Antibody Fv against a Variovorax antibiotic biosynthesis monooxygenase: reading the interface swap by swap

Target, an antibiotic biosynthesis monooxygenase from unclassified Variovorax (possibly one domain of it): MKKVLRAWTFWIRSHLKEECGAYLDQFVLPELRRQPGNLRAAPLFRDLTDGTTQVVVASIWESMEHIRAYDGGSSAGPTLDPAIRAKILDRDTMVRHYVLDSIDDPALAMLAADELNAGSTGSTNA
Starting binder, an antibody Fv with heavy chain (H:) and light chain (L:): VH: QVQLVQSGAEVKKPGASVKVSCKASGYTRTRGLLHWVRQAPGQGLEWMGRILPRSGETKYAPRLQDRVTMTRDTSTSTVYMELSSLRSEDTAVYYCASLIFGLIYWGQGTTVTVSS VL: DVVMTQSPLSLPVTLGQPASISCKSSQSLDDDDDYNDLNWFQQRPGQSPRRLIYQVSYRDPGVPDRFSGSGSGTDFTLKISRVEAEDVGVYYCLQELPDYLLFGQGTRLEIK

Co-folded model of the target and the binder:
Amino acid sequence: MKKVLRAWTFWIRSHLKEECGAYLDQFVLPELRRQPGNLRAAPLFRDLTDGTTQVVVASIWESMEHIRAYDGGSSAGPTLDPAIRAKILDRDTMVRHYVLDSIDDPALAMLAADELNAGSTGSTNA
Amino acid sequence: QVQLVQSGAEVKKPGASVKVSCKASGYTRTRGLLHWVRQAPGQGLEWMGRILPRSGETKYAPRLQDRVTMTRDTSTSTVYMELSSLRSEDTAVYYCASLIFGLIYWGQGTTVTVSS
Amino acid sequence: DVVMTQSPLSLPVTLGQPASISCKSSQSLDDDDDYNDLNWFQQRPGQSPRRLIYQVSYRDPGVPDRFSGSGSGTDFTLKISRVEAEDVGVYYCLQELPDYLLFGQGTRLEIK
Repeated sequence: MKKVLRAWTFWIRSHLKEECGAYLDQFVLPELRRQPGNLRAAPLFRDLTDGTTQVVVASIWESMEHIRAYDGGSSAGPTLDPAIRAKILDRDTMVRHYVLDSIDDPALAMLAADELNAGSTGSTNA
Repeated sequence: QVQLVQSGAEVKKPGASVKVSCKASGYTRTRGLLHWVRQAPGQGLEWMGRILPRSGETKYAPRLQDRVTMTRDTSTSTVYMELSSLRSEDTAVYYCASLIFGLIYWGQGTTVTVSS
Repeated sequence: DVVMTQSPLSLPVTLGQPASISCKSSQSLDDDDDYNDLNWFQQRPGQSPRRLIYQVSYRDPGVPDRFSGSGSGTDFTLKISRVEAEDVGVYYCLQELPDYLLFGQGTRLEIK
């Protein structure tokens, strides 16, 4: 089975980056990491020049079938609580999927470095 | 659920220091923003400062910056606020408050009494 | 420095009547899209503050719809359409800013 990168993208004011990271670490990423077939989950941040930050909730999965079991085959972005939505400037309405042709690259494992300390169900390099 | 649990009440003499702890339970606290806020008897809320637990970066209220120090211990998910050179006007309830992307959590408060 | 000023500081209200609390900032903190991170908190005696309203006008979950927030620029208002006995306490406006929090002085709401 080919592995798949699942990505959901949104934008915030840059001063919210630490709070956003805390929210993802505490409420979003652990749920992804518990799912069958999830190999990695991590937030990615890109500061832009206008005082905003692009945020990608990135996860790597064993297969597209595992993703469909998790989200019911919907490519729609998540439904957000109003307080969380109020903090988001803009968002992709769709989750994006990217098939990984080569997964042996150690750099992709860096997306989930925090997961190794949180009892990840994925394999370890040790 | 996320909870912030603070250390117990303290009685101090003028000139001493106090160190109040705030421990997060129900999640690992490696990111975010934690504020310290105090409330003197019969008074409003006063912002003291904030710390980013991951980096340890701090910012303090100008009125307190000479006397306040905020630190963290990431291995125990605990943040500390230390106030030195205590005065009677430092008698207050001290709160930690965690702001997490549209969510807010308050500690139960720690009463510090400064009396001779 | 920006200062948040509440009025009134003491608000005796007859049960069942409306109440209104003003919060004014010394300068506008709105962004280009009228975004403002102004909150309203209720503090009952001996308790930690409880958020009622965030981002000017949005109610937190479980907050009764008799509470409403409004305003923009420098002027913000918390309204209670019909005051109930459980509403007794001190109300604070709180401005969230990147580096710090700004509190109003508090408004003590009491039943006459």

Numbering is sequential along each chain, not Kabat or IMGT. Everything below, structures and outcomes alike, is a structure prediction model's opinion of the interface; nobody has measured any of it in a lab.

The site on the target is mostly helical. One stretch runs from H15 to F27 and mixes acidic residues (E18, E19, D25) with nonpolar and aromatic ones (L16, A22, Y23, F27). A second runs from P82 to I88 and includes I84 and K87. Strand residues F10, I12, R13, P43 and F45 complete the patch. In the starting model, H:F101 in CDR-H3 sits among F10, I12, L16, Y23, I84 and I88, with H:I100 and H:L103 beside it. H:R31 pairs with the target's D25 and H:R54 with its E18. On the light chain, L:D31 pairs with R13, while L:D37 and L:E96 both pair with K87. Each mutant below is compared with the current lead at that point.

1. Against the target, the mutant with R to S at position H:29 is predicted to perform far better than the starting design, so it becomes the current lead. This CDR-H1 residue has no steady target contact as arginine. As serine it makes a hydrogen bond to the target's D25 and rests against it. Elsewhere, H:L52 loses its contact with E18. My inference is that a small polar side chain suits the spot beside acidic D25, where H:R31 already supplies a positive charge.

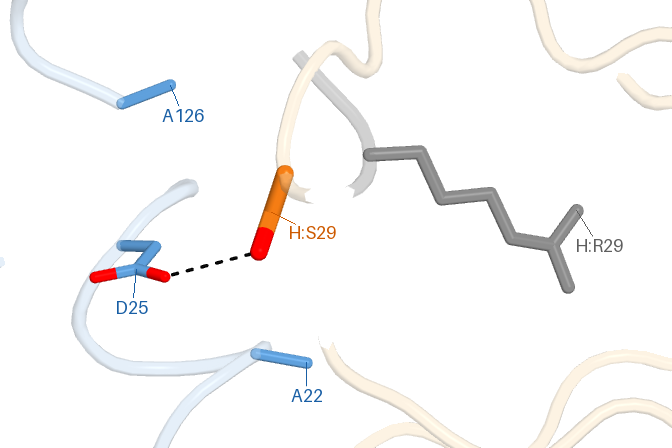
Close-up of R to S at position H:29, with the old side chain in gray, the new one in orange and target residues A22, D25 and A126 in blue. Here and below, any dashes link polar atoms that lie close in one sampled model; only those that persist from model to model count as bonds in the text.

2. The L to W mutant at position L:101 is predicted to lose affinity, so the swap is dropped and the current lead stays. The position is in CDR-L3, and neither the leucine nor the tryptophan has a steady contact with the target. Two heavy-chain contacts even appear, H:L52 against E18 and H:L99 against E19. The contacts therefore don't explain the result, and I wouldn't read a mechanism into it.

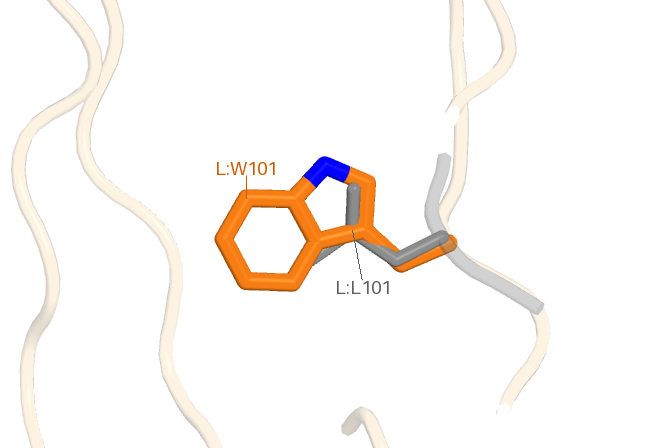
Close-up of L to W at position L:101, where no target residue is close enough to be drawn.

3. The mutant with F to E at position H:101 is a drop: it is predicted to bind the target far worse, and the lead is unchanged. In the lead, this CDR-H3 phenylalanine lies against I12, L16, E19, C20, Y23, I84, K87 and I88, and its backbone hydrogen-bonds to E19. With glutamate, the model finds no placement it trusts, so there are no new contacts to read. The likely reason is that a charged side chain is a poor substitute for an aromatic one in such a largely nonpolar setting.

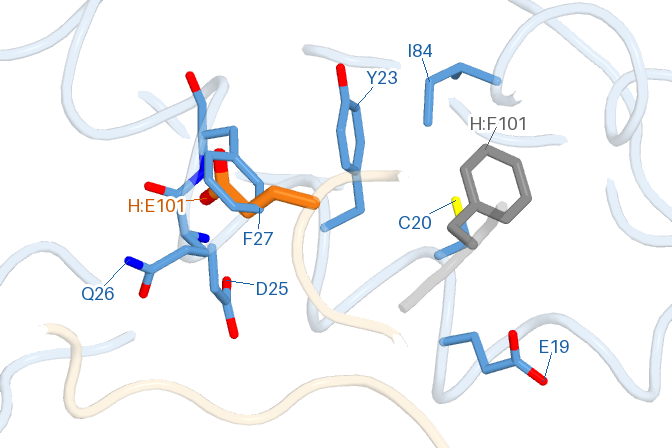
Close-up of F to E at position H:101, the variant laid onto the earlier design's pose, with target residues E19, C20, Y23, D25, Q26, F27 and I84.

4. It is through two swaps, Y to R at position H:105 and Y to P at position L:35, that the binder is modified here, and its predicted affinity falls; neither is kept. In CDR-H3, H:Y105 only grazes the target's F27, while the arginine makes a hydrogen bond to Q26. In CDR-L1, L:Y35 lies against R13, while the proline has just a marginal touch on A86. The backbones of H:G32 and H:G102 gain hydrogen bonds to E18 and E19, and H:L99 settles against E19. Against that, H:G26 loses its backbone bond to Q26, H:F101 loses I88 and H:L103 loses I84. Lost nonpolar contact in CDR-H3 may be what costs it, but the pair can't be split from this mutant alone.

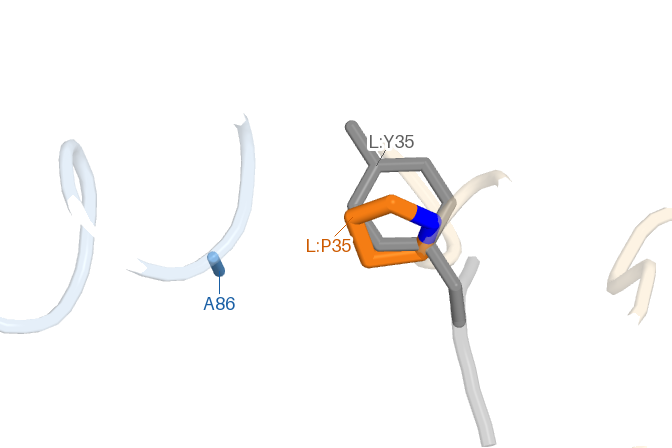
Close-up of Y to P at position L:35, the old binder laid onto the new pose, with target residue A86.

5. Outcome of L to T at position H:99 together with Y to D at position H:105: the complex with the target is predicted to be strongly destabilized, and the lead stands. Both sit in CDR-H3. Position 99 has a light touch on E19 with either residue. At position 105, the tyrosine's slight contact with F27 disappears once aspartate is there. The backbone bond from H:G26 to Q26 and the contact between H:L103 and I84 also go. Both swaps replace a larger side chain with a smaller, more polar one, which plausibly hurts beside F27 and I84, but which swap does the damage is unknown.

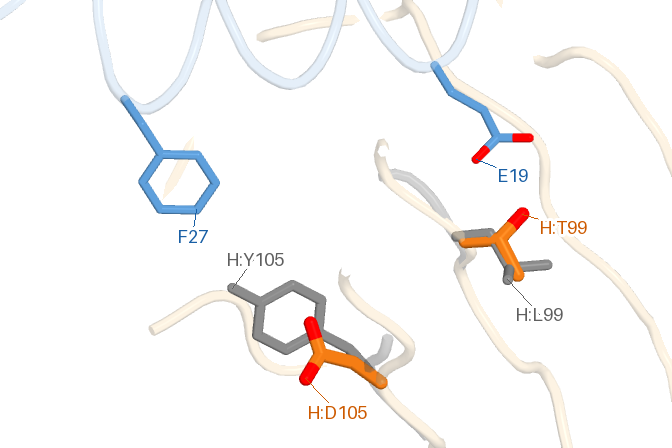
Close-up of L to T at position H:99 and Y to D at position H:105, with target residues E19 and F27.

6. Against the target, the mutant with G to Y at position H:102 is predicted to perform worse than the current lead and is not carried forward. The glycine, between H:F101 and H:L103, makes only light contact with E19, A83 and K87. The tyrosine makes much more of its own, lying against Y23, A83, I84 and K87. H:L99 also gains contact with E19, and the backbone of H:F101 forms a hydrogen bond with the backbone of E19. But H:F101 loses I84 and I88, and H:L103 loses I84. The bulky side chain probably takes room its neighbors were using.

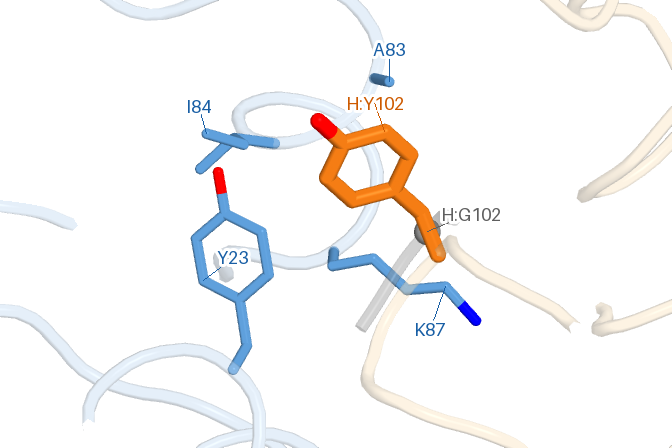
Close-up of G to Y at position H:102, with target residues Y23, A83, I84 and K87.

7. The double mutant with T to Y at position H:28 and D to E at position L:37 is predicted to gain affinity, so both swaps go into the current lead, alongside serine at H:29. In CDR-H1, the threonine merely brushes Q26, S123 and A126. The tyrosine lies against Q26, and its backbone hydrogen-bonds to the same residue. In CDR-L1, glutamate keeps the salt bridge that aspartate had with the target's K87, as expected when the charge is unchanged. The new contacts are all at H:28, which makes that swap the likelier source of the gain, though neither was tried alone.

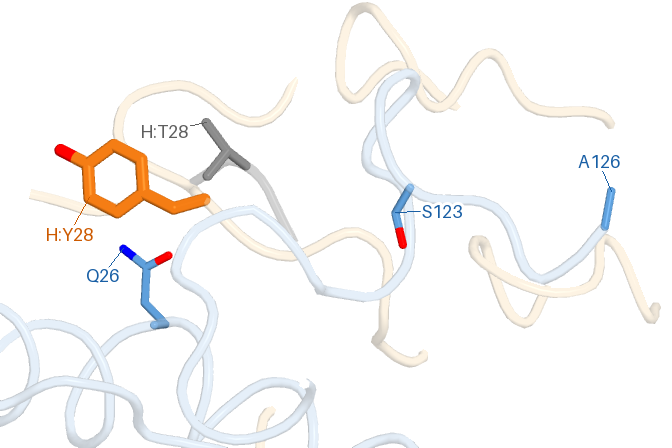
Close-up of T to Y at position H:28, with target residues Q26, S123 and A126.

8. The mutant with Y to E at position H:28 and F to Y at position H:101 is another drop, predicted to bind the target far worse than the current lead. The lead has the tyrosine against Q26 and the phenylalanine in its mostly nonpolar surroundings near I12, L16 and I84. With both swaps in, the model offers no pose it trusts at either position, so the new contacts are unknown. Tyrosine at 101 stays aromatic but adds a polar hydroxyl, and glutamate at 28 gives up the aromatic ring; either could be to blame, and this mutant can't tell us which.

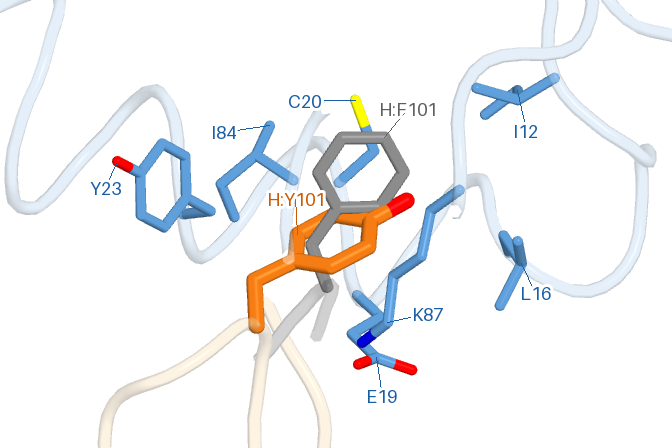
Close-up of F to Y at position H:101, with target residues I12, L16, E19, C20, Y23, I84 and K87.

9. It is through L to F at position H:99 that the binder is modified, and its predicted affinity for the target rises; the phenylalanine joins the current lead. This CDR-H3 residue sits at the edge of the target's E19, and its contact there is slight both before and after. No other contact is seen to change. The listed contacts don't account for the improvement, so the useful part is the observation itself: a larger, aromatic side chain is welcome here.

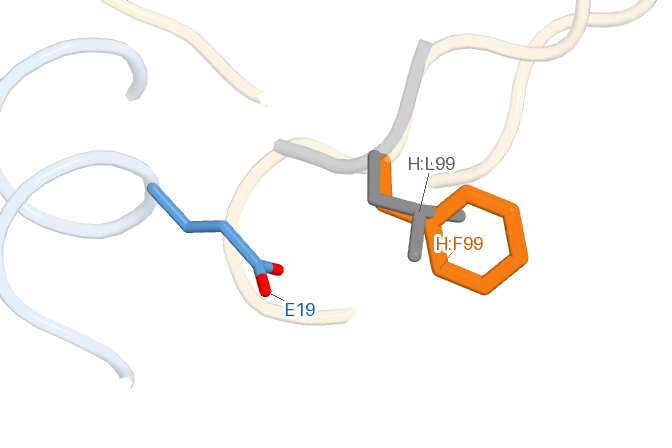
Close-up of L to F at position H:99, with target residue E19.

10. Outcome of L to V at position H:33 combined with Y to D at position L:35: the complex is predicted to be about as stable as before, so the lead is kept as it was. In CDR-H1, valine rests against E19 just as leucine did. In CDR-L1, aspartate loses the tyrosine's contact with R13, and the nearby L:D31 loses its salt bridge with R13 too. Leucine and valine are both nonpolar, which fits the unchanged contact at 33. The light-chain losses around R13 seem to cost little.

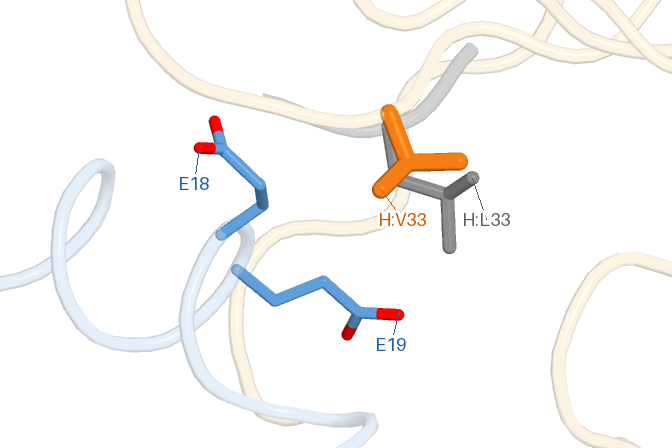
Close-up of L to V at position H:33, with target residues E18 and E19.

11. Against the target, the mutant with only Y to D at position L:35 is predicted to perform on par with the current lead, and the tyrosine stays. Once more the aspartate has no steady contact where the tyrosine lay against R13. This time L:D33, also in CDR-L1, picks up a salt bridge with R13. That is sensible chemistry, since the two carry opposite charges, and it may offset the lost contact.

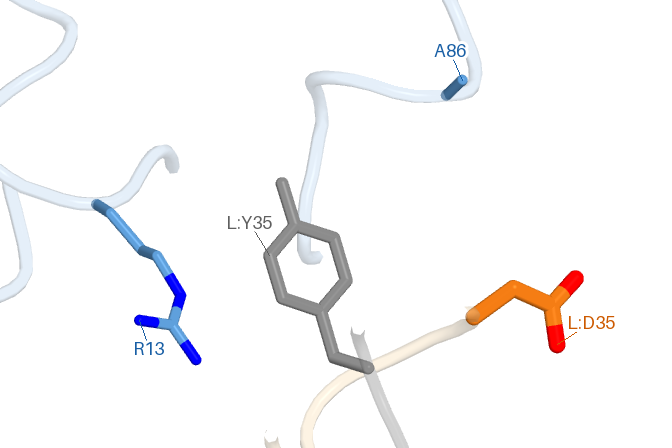
Close-up of Y to D at position L:35, with target residues R13 and A86.

12. The mutant with Y to D at position L:35 and V to T at position L:56 is predicted to keep its affinity, without improving on the lead, so neither swap is adopted. Position 56, in CDR-L2, has no steady target contact as valine or as threonine. The aspartate again leaves R13 uncovered, and here the salt bridge from L:D31 to R13 is lost. With no change in outcome, the contacts at R13 look dispensable in this model.

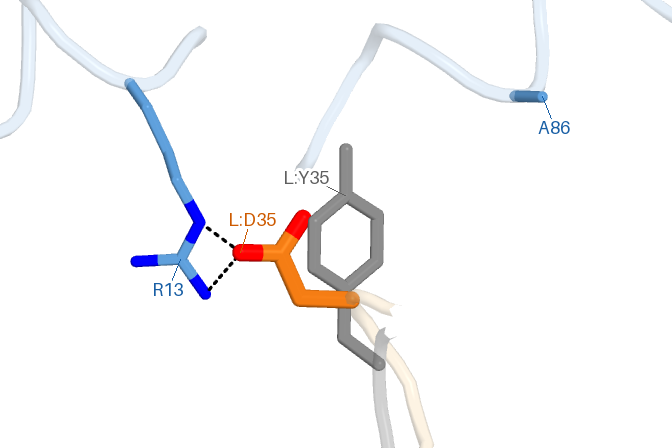
Close-up of Y to D at position L:35, with target residues R13 and A86.

13. The mutant with G to T at position H:26 and P to D at position L:98 is a drop, predicted to bind the target worse than the current lead. In CDR-L3, aspartate keeps the proline's contact with H15 and adds a hydrogen bond to it. In CDR-H1, the backbone bond from H:G26 to Q26 disappears, and so does the one from H:Y28. H:V2 shifts from Q26 to F27, while H:G32 gains a backbone-to-backbone bond with E18. The loss of hydrogen bonding at Q26 is the likelier cause, but the two swaps were never separated.

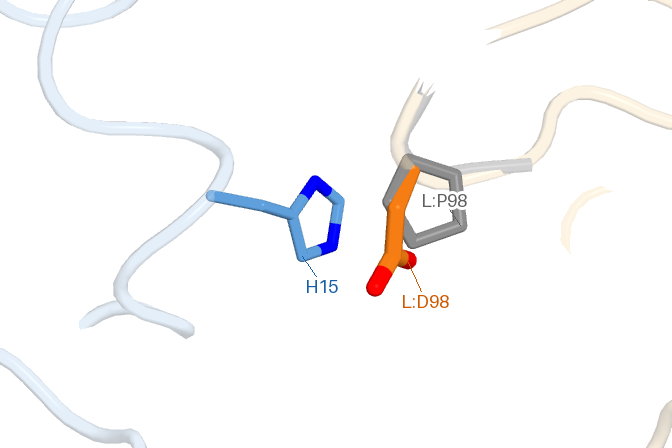
Close-up of P to D at position L:98, with target residue H15.

14. It is through Y to W at position L:100 that the binder is modified, and its predicted affinity holds steady; the lead keeps its tyrosine. This CDR-L3 residue has no steady contact with the target in either form, and nothing else at the interface is seen to change. Exchanging one large aromatic for another away from the target would be expected to matter little.

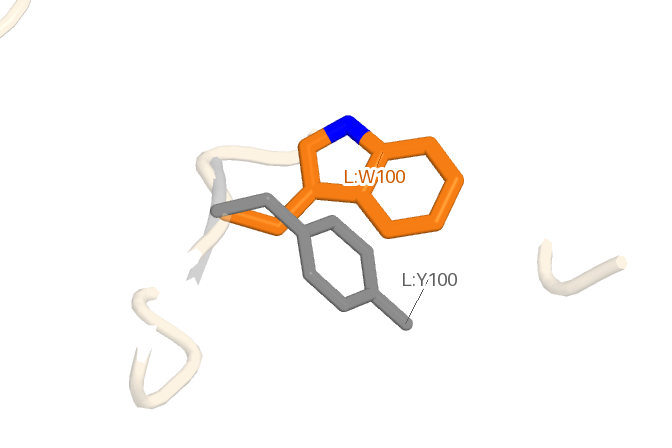
Close-up of Y to W at position L:100, where no target residue is close enough to be drawn.

15. Outcome of R to L at position H:31: the complex with the target is predicted to be destabilized, and the arginine stays. In the lead, this CDR-H1 residue forms a salt bridge with D25 and lies against G21 and A22. Leucine keeps just a faint contact with A22. H:S29 loses its hydrogen bond to D25, H:Y27 its contact with Q26 and H:G26 its backbone bond to Q26. There is some compensation: H:R54 pairs with D25, H:L52 meets E18 and L:Y54 bonds to the backbone of P82. The simplest reading is that an uncharged side chain can't replace arginine's pairing with an acid.

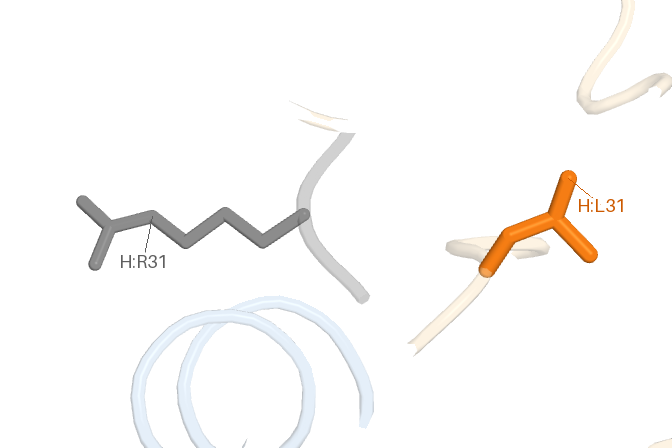
Close-up of R to L at position H:31, the old binder laid onto the new pose, where no target residue is close enough to be drawn.

16. Against the target, the mutant with L to V at position H:33, this time alone, is predicted to perform on par with the current lead, which keeps its leucine. Valine holds the same contact with E19. A slightly smaller nonpolar side chain seems to do the same job here, in line with the earlier mutant that carried this swap with aspartate at L:35.

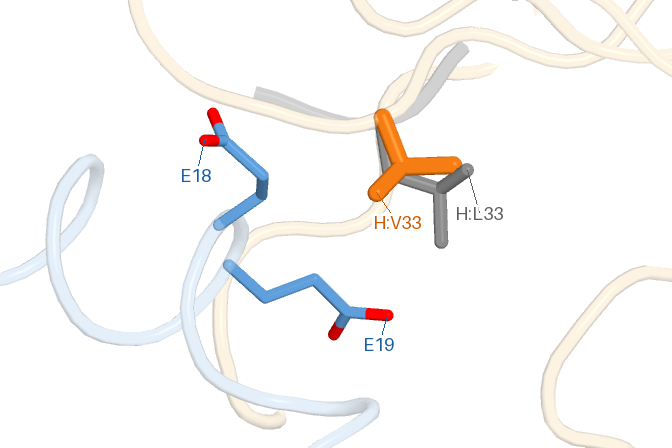
Close-up of L to V at position H:33, with target residues E18 and E19.

17. The mutant with L to I at position H:103 and Y to P at position H:105 is predicted to lose a great deal of affinity, and neither swap is kept. In CDR-H3, isoleucine still touches Y23 and F27 but no longer reaches I84. Proline at 105 gives up the tyrosine's slight contact with F27. H:F99 gains contact with E19, evidently not enough to compensate. Isoleucine is as nonpolar as leucine, so polarity isn't the issue at 103; shape might be, or the fault may lie with proline.

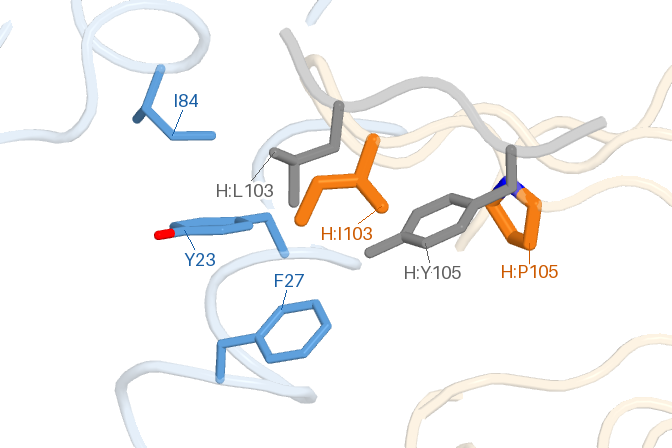
Close-up of L to I at position H:103 and Y to P at position H:105, with target residues Y23, F27 and I84.

The overall best is therefore the lead set by the phenylalanine at H:99. It carries Y at H:28, S at H:29, F at H:99 and E at L:37, and is predicted to be far better than the starting design: VH: QVQLVQSGAEVKKPGASVKVSCKASGYYSTRGLLHWVRQAPGQGLEWMGRILPRSGETKYAPRLQDRVTMTRDTSTSTVYMELSSLRSEDTAVYYCASFIFGLIYWGQGTTVTVSS VL: DVVMTQSPLSLPVTLGQPASISCKSSQSLDDDDDYNELNWFQQRPGQSPRRLIYQVSYRDPGVPDRFSGSGSGTDFTLKISRVEAEDVGVYYCLQELPDYLLFGQGTRLEIK

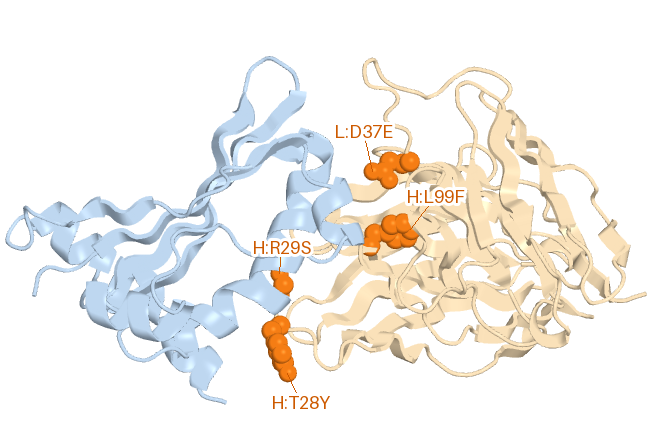
The whole final complex, with the target in pale blue, the binder in pale orange and the side chains that differ from the start as orange spheres.

So what does this target want from a binder? The predictions favor a nonpolar, aromatic center in CDR-H3. Keep phenylalanine at H:101: glutamate alone is heavily penalized, and tyrosine fares badly too, though only tested alongside a change at H:28. Keep glycine at H:102, since tyrosine there costs its neighbors their contacts. Leucine at H:103 and tyrosine at H:105 look worth keeping, but every swap at those two positions came with another. At H:99, phenylalanine beats leucine, for reasons the contacts don't show.

Around the target's D25 and Q26, CDR-H1 does best with arginine at H:31 for the salt bridge, serine at H:29 for the hydrogen bond and, probably, tyrosine at H:28. Glycine at H:26 is the safer choice, with the same caveat about paired swaps. H:33 accepts leucine or valine.

The light chain is more forgiving. An acid at L:37 matches K87, and aspartate or glutamate both make that pairing. L:35 tolerates aspartate, and tryptophan at L:100 changes nothing, but tryptophan at L:101 is best avoided. Above all, the predictions advise against putting charge into the nonpolar center or taking it away opposite D25.